# Reading the interface of a TsaE minibinder

The starting design is a 67-residue minibinder whose first strand pairs with a strand of its target, the tRNA threonylcarbamoyladenosine biosynthesis protein TsaE from Bacteroidota.

Starting design: SPYYLQRHYFYVQVREARSLEAALRAAEAPVAGDDDPTLKLVEIRPGRRGNYYFTWQILTLRPRPRR

Target: MPNTIVYSLEEVEEIAKRLLKAAAPEQSIWTFTGEIGAGKTTLIKAICRTLGSEETISSPTFSLVNEYEDQMGETFYHMDLYRLNDVEEALDIGIEEYLDSGRRCLIEWPGLIEHLLPEDTFRIKLEIGSDSSRKIIFL

Folding the sequences together gives this model.
Amino acid sequence: MPNTIVYSLEEVEEIAKRLLKAAAPEQSIWTFTGEIGAGKTTLIKAICRTLGSEETISSPTFSLVNEYEDQMGETFYHMDLYRLNDVEEALDIGIEEYLDSGRRCLIEWPGLIEHLLPEDTFRIKLEIGSDSSRKIIFL
Amino acid sequence: SPYYLQRHYFYVQVREARSLEAALRAAEAPVAGDDDPTLKLVEIRPGRRGNYYFTWQILTLRPRPRR
């Protein structure tokens, strides 16, 4: 019984709001899977904006973990594990501390840490559709 | 105050560096305009196999939401 939504990139802000409503309050760990170019980072940035955190400068082309504050001053994280070679590098950065923190974690490319994720992880899969559309599938 | 400080932290990985000095040169900070935000290197953590992890802090002065 997964939920499926097809959307255009112009609608990404609305999709971010729908996802924030759909997740149970205790589902702090979110994963985003999909091929390169599927729009994972674009959607995550929309989620960050909805939470009240905007990027104000150009970040490095690649960052492994970004820590933000939401509108209420609570910390949340965006992690992109694409460039990690193995689970040992995830352990180097203290991934378990992030997962156990109780804070929202928005994780791209979670494959290396799948066995560390809570069973109630909010799992979002993105697929590229026709005509620049995107499809998200989540439970 | 009509403003608050918004904090971002981000980690940058440098893989297989010969030395801390080489890792520092490779991890040279995000290139952005240097207006407003304060960028500060706040932590360097060695990892396995010559890996280094650099934590940068960005502080941005933001207006408070009006509600």
């Amino acid at each position: 019984m997964p939920n499926t939504i097809v959307y255009s990139l112009e609608e990404v802000e609305e999709i971010a709001k729908r996802l924030l409503k759909a997740a149970a309050p205790e589902q702090s760990i979110w994963t985003f899977t999909g091929e390169i170019g599927a729009g994972k980072t674009t959607l995550i940035k929309a989620i960050c904006r909805t939470l009240g955190s905007e990027e104000t400068i150009s970040s490095p082309t690649f960052s492994l973990v970004n820590e933000y504050e939401d509108q209420m001053g609570e910390t949340f994280y965006h992690m992109d594990l694409y460039r990690l070679n193995d689970v040992e590098e995830a352990l180097d950065i203290g991934i378990e501390e992030y997962l156990d923190s109780g804070r929202r974690c928005l994780i791209e490319w979670p494959g290396l840490i799948e066995h560390l994720l809570p069973e109630d992880t909010f799992r979002i899969k993105l697929e590229i559709g026709s005509d620049s559309s995107r499809k998200i599938i989540f439970l | 105050s009509p403003y608050y400080l918004q904090r971002h932290y981000f980690y940058v990985q440098v893989r297989e560096a010969r030395s801390l000095e080489a890792a520092l040169r490779a991890a040279e900070a995000p290139v952005a305009g240097d207006d407003d935000p304060t960028l500060k290197l706040v932590e360097i953590r060695p990892g396995r196999r010559g890996n280094y992890y650099f934590t940068w802090q960005i502080l941005t002065l933001r207006p408070r939401p009006r509600r």

Binder Tyr9 and Tyr11 form backbone hydrogen bonds with target Leu64, Val65 and Glu67. Binder Tyr53 rests against target Leu64, Asp92 and Ile93, while binder arginines reach surrounding acidic residues. All structures here are computed, and their consequences for binding are estimates that no experiment has tested.

Each mutant is built from and compared with the best design so far, called the working design.

## 1. T60Y

What does a bulky ring do on the binder's third strand? T60Y ties with the working design in silico. Thr60 sits against target Thr56, whereas tyrosine only grazes Glu55, Thr56 and Ser59, so its size yields no firm contact.

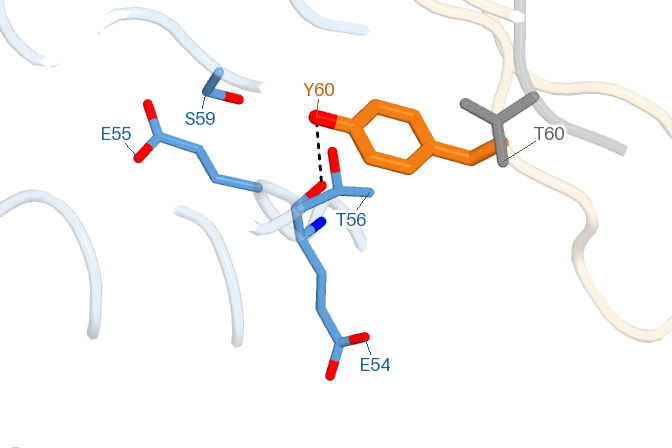
T60Y is shown with the old side chain gray, the new one orange, and target Glu54, Glu55, Thr56 and Ser59 blue. These views use one predicted model apiece and draw its polar contacts as dashes; the discussion ignores those that don't recur across predictions.

## 2. P37Y

What if a loop proline becomes tyrosine? P37Y leaves predicted performance about unchanged. Neither residue touches the target consistently, which probably explains the indifference.

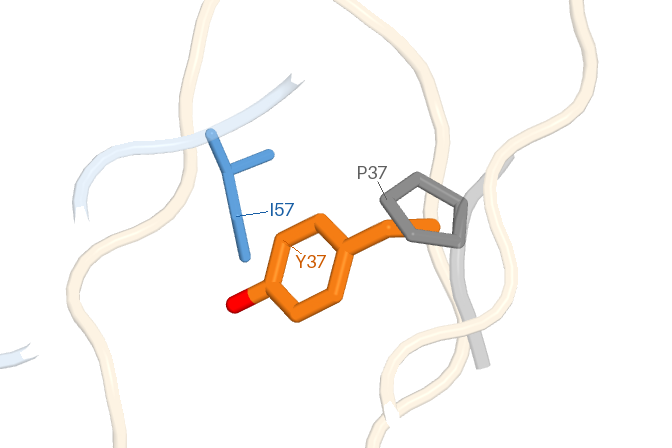
P37Y is shown with target Ile57.

## 3. R62K

Can lysine stand in for a third-strand arginine? R62K performs on a par in silico and is set aside. Arginine's contacts with target Glu54, including a salt bridge, give way to a hydrogen bond with the Glu55 backbone. That bridge appears dispensable.

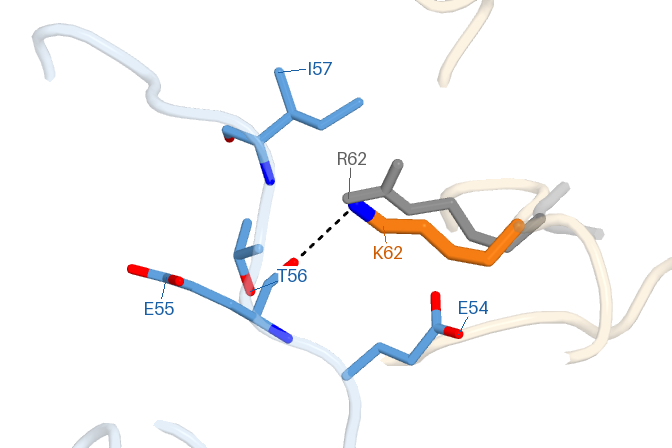
R62K appears with target Glu54, Glu55, Thr56 and Ile57, the old binder overlaid on the new pose.

## 4. R48G

What follows from removing a second-strand side chain? R48G makes little computed difference. Arg48 hydrogen-bonds to the target's Glu88 backbone and forms a salt bridge with Asp92, while glycine merely brushes Asp92. The contacts do not explain why this loss is tolerated.

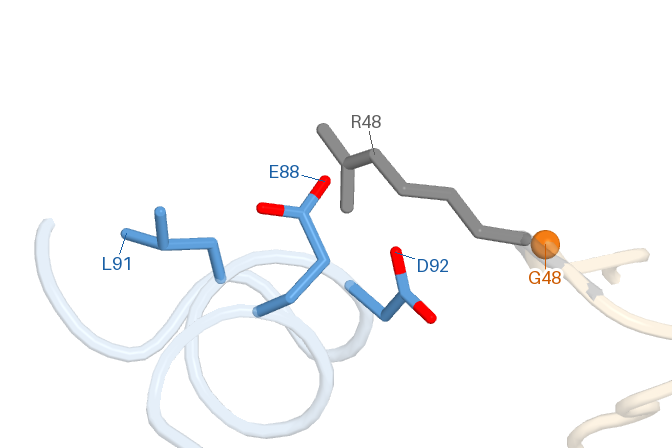
R48G is shown with target Glu88, Leu91 and Asp92.

## 5. Y53R

Does positive charge suit the third strand at position 53? Y53R underperforms in silico. Tyr53 lies against target Leu64, Asp92 and Ile93 and hydrogen-bonds to Asp92. The mutant cannot be placed reliably, so its contacts are unknown. Arginine plausibly covers the nonpolar leucine and isoleucine poorly, despite the acid nearby.

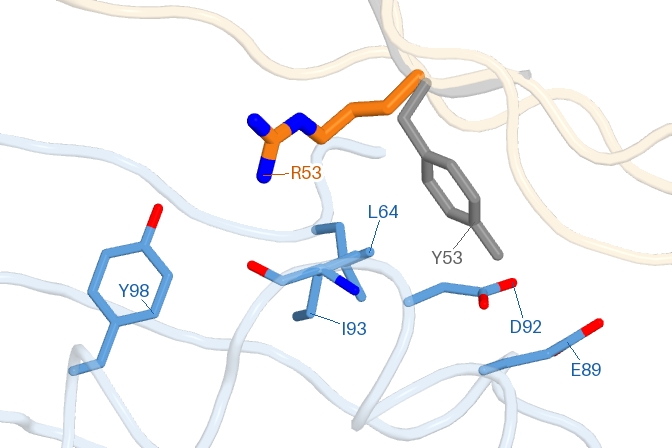
Y53R is overlaid on the earlier pose, with target Leu64, Glu89, Asp92, Ile93 and Tyr98.

## 6. P30M

How does methionine compare with proline in the binder's first helix? P30M outperforms in silico and becomes the working design. Proline skims target Ser58 and Pro60, whereas methionine settles against Phe62. Binder Gln6 also gains contact with target Ser53 and hydrogen bonds to the Gly52 and Glu69 backbones. A flexible nonpolar chain suits an aromatic ring, and removing proline may also steady the helix.

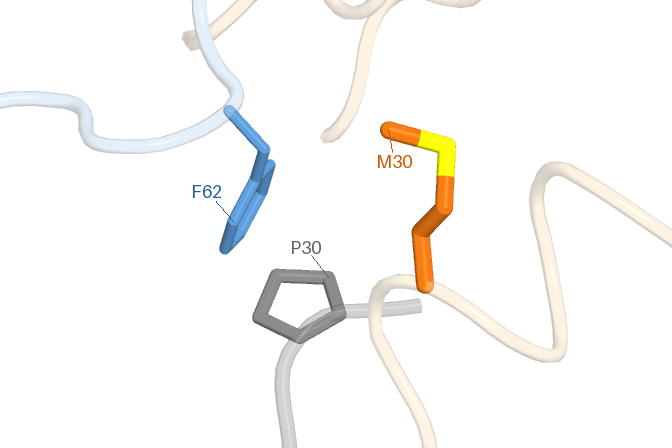
P30M appears with target Phe62, the old binder overlaid on the new pose.

## 7. Y11V

What happens when a tyrosine in the pairing strand shrinks to valine? In silico, Y11V outperforms the working design, and it is carried forward. Both residues bond through their backbone to target Leu64 and Val65 and nestle against Val65. Tyrosine's side-chain hydrogen bond, to target Glu67 at this stage, disappears.

Among other shifts, binder Arg45 gains a salt bridge with target Glu97, and binder Tyr53 loses its hydrogen bond to Asp92. Valine's branched shape favors strands and may support the pairing.

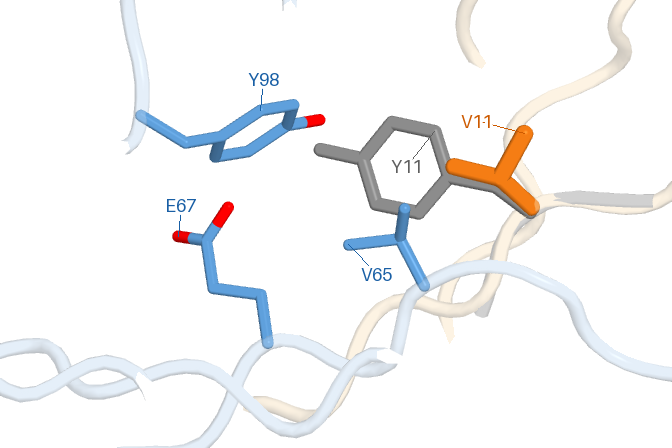
Y11V is shown with target Val65, Glu67 and Tyr98.

## 8. Y53R

Does arginine fare differently with binder Met30 and Val11 present? Y53R now underperforms by a wide margin in silico, again without a dependable placement. Tyr53 has already lost its hydrogen bond, so the likely cost is its coverage of target Leu64, Asp92 and Ile93.

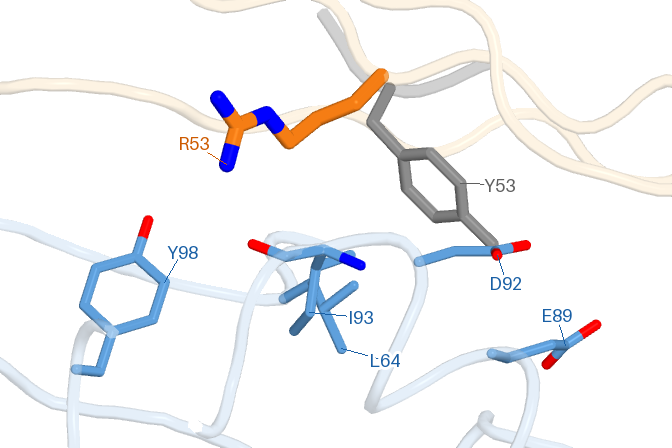
Y53R is superimposed on the earlier pose, with target Leu64, Glu89, Asp92, Ile93 and Tyr98.

## 9. Y9F

Does the hydroxyl of first-strand Tyr9 matter? Y9F comes out level in silico and is not adopted. Phenylalanine preserves both backbone pairing and packing with target Glu67, suggesting the hydroxyl adds little. New contacts elsewhere, including binder His8 and Ile58 with target Ile57, bring no evident benefit.

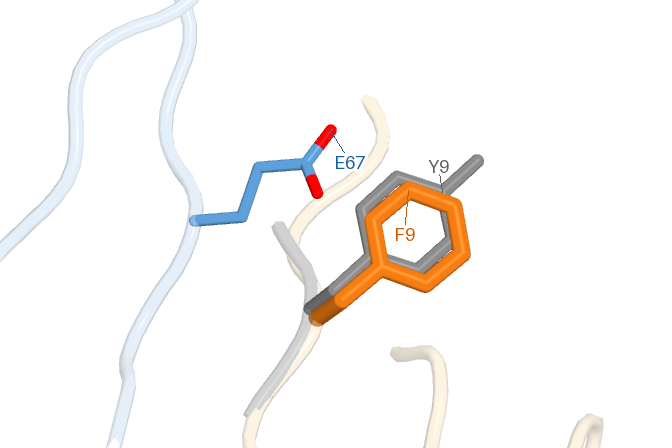
Y9F is shown with target Glu67.

## 10. R15D+R62F

What if a loop arginine turns acidic and a third-strand arginine turns aromatic? R15D+R62F underperforms heavily in silico. Arg15 forms a salt bridge with target Glu89 and a hydrogen bond to the Arg83 backbone. Aspartate holds neither and may be repelled by Glu89. The binder's new Phe62 still touches target Glu54 but cannot form a salt bridge.

Since R62K loses that bridge harmlessly, suspicion leans toward R15D, although neither mutation is tested alone.

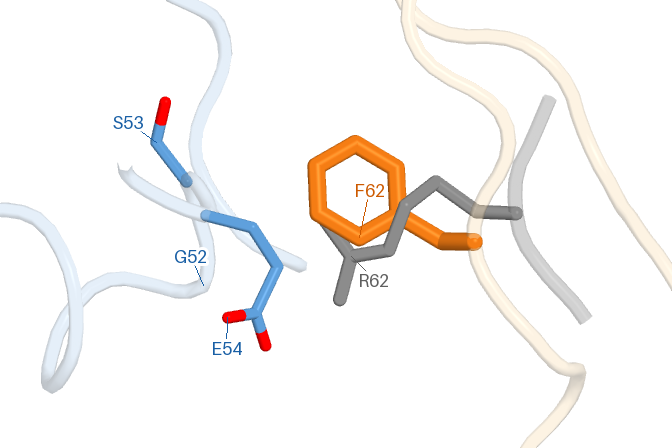
R62F is shown with target Gly52, Ser53 and Glu54.

## 11. R7Y+H8Y

How do adjacent tyrosines fare early in the first strand? R7Y+H8Y underperforms the working design in silico. Arg7 lightly touches target Glu67, Tyr68 and Glu69, while Tyr7 makes no lasting contact. Tyr8 keeps histidine's contact with target Tyr68, trades Ser59 for Thr56 and loses a hydrogen bond to Asn66. Either mutation could be responsible.

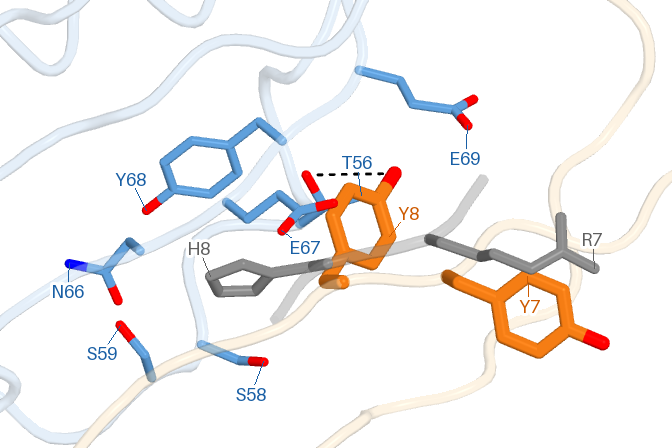
R7Y+H8Y is shown with target Thr56, Ser58, Ser59, Asn66, Glu67, Tyr68 and Glu69.

## 12. Q6M

Does first-strand position 6 need a polar side chain? Q6M roughly matches the working design in silico. Glutamine hydrogen-bonds to the backbones of target Gly52 and Glu69, while methionine scarcely reaches Glu69. Those bonds seem to contribute little, perhaps because water can replace them.

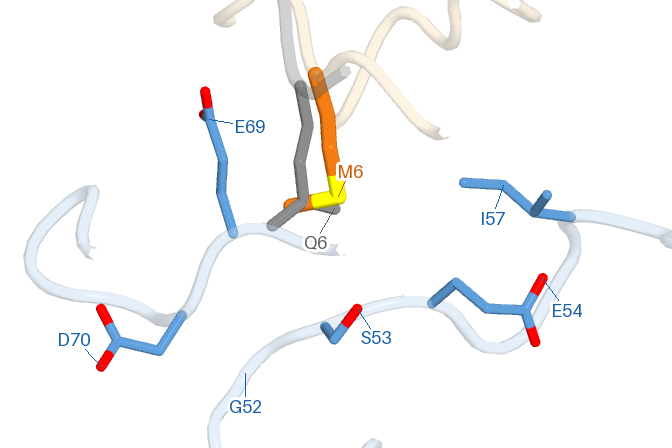
Q6M is shown with target Gly52, Ser53, Glu54, Ile57, Glu69 and Asp70.

## 13. R7H

What does histidine do at the next position? R7H is neutral in silico, so Arg7 stays. Faint contacts with target Glu67 through Glu69 become a hydrogen bond from the binder's backbone to Glu69, an interaction that needs no particular side-chain group.

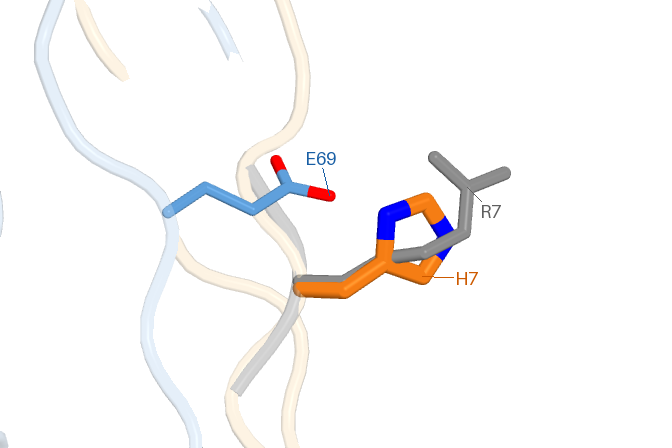
R7H is shown with target Glu69.

## 14. V12I+D34I

What comes of placing isoleucine in both the first strand and a loop? V12I+D34I outperforms in silico and becomes the working design. Ile12 retains valine's contact with target Phe62 and adds Ser63. Ile34 rests on target Ser58, which aspartate only grazes, while binder His8 loses contact with target Ser59. Fuller coverage of this target loop may explain the gain, but the two contributions cannot be separated.

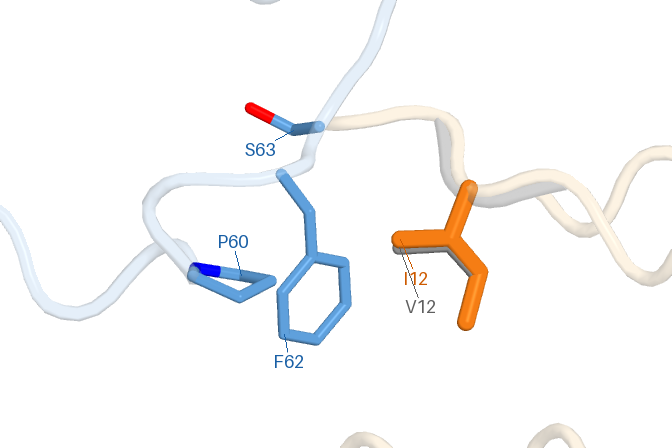
V12I is shown with target Pro60, Phe62 and Ser63.

## 15. Q13P

How does proline fare late in the first strand? In silico, Q13P underperforms. Glutamine's hydrogen bond to target Glu89 is exchanged for packing against Leu64, and binder Gln6 loses its bond to target Gly52 while leaning onto Glu69. The lost bonds may matter, and proline's rigid ring could distort the strand.

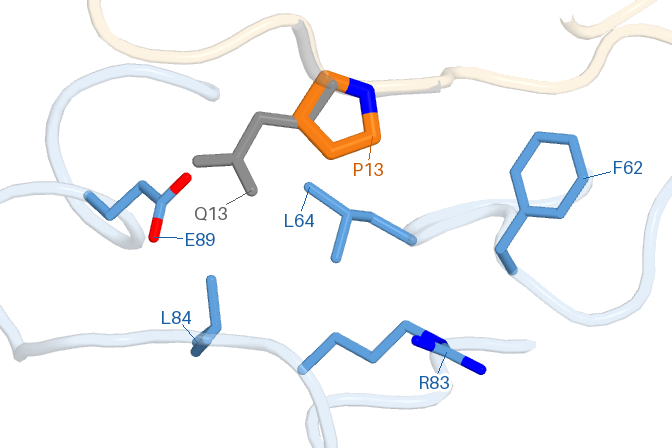
Q13P is shown with target Phe62, Leu64, Arg83, Leu84 and Glu89.

## 16. Q6Y+V11Y

What if first-strand positions 6 and 11 both carry tyrosine? Q6Y+V11Y underperforms sharply in silico. Tyr6 lies against target Glu69 but loses glutamine's hydrogen bonds, while Tyr11 keeps valine's contacts. Elsewhere, despite some added contacts, binder Ile34 and Ile58 leave target Ser58, and binder Arg62 loses its bridge to Glu54. Undoing Y11V probably contributes, though its share is unknown.

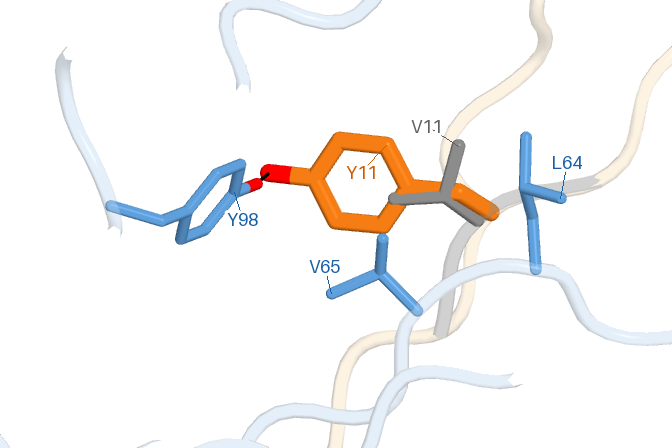
V11Y is shown with target Leu64, Val65 and Tyr98.

## What TsaE wants from a binder

The best design is mutant 14, carrying Y11V+V12I+P30M+D34I. It far outperforms the start in silico, with a confidently predicted interface.

Final design: SPYYLQRHYFVIQVREARSLEAALRAAEAMVAGIDDPTLKLVEIRPGRRGNYYFTWQILTLRPRPRR

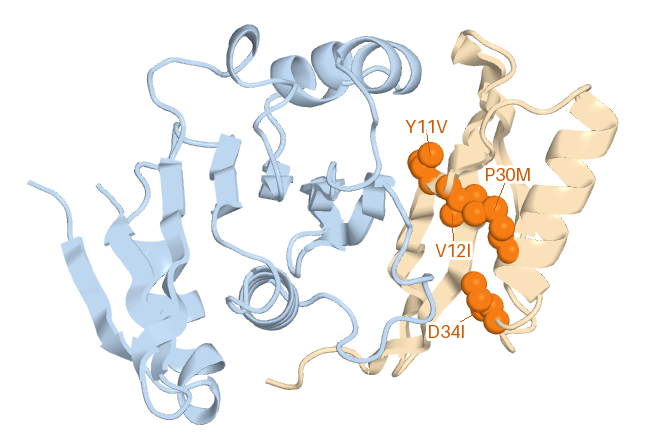
The final complex shows the target in pale blue and the binder in pale orange, with side chains changed from the start as orange spheres.

The predictions favor a binder strand paired through positions 9 and 11 with target Leu64, Val65 and Glu67. Position 9 accepts tyrosine or phenylalanine, while position 11 prefers valine to tyrosine. They also favor nonpolar coverage: binder Tyr53 over target Leu64 and Ile93, Met30 against target Phe62, and Ile12 and Ile34, tested together, along the target loop from Ser58 to Ser63.

Among polar contacts, the predictions support keeping binder Gln13 and probably Arg15 facing target Glu89, whereas the salt bridges of binder Arg48 and Arg62 each appear expendable. They disfavor arginine at 53, proline at 13, and the combinations R15D+R62F, R7Y+H8Y and Q6Y+V11Y.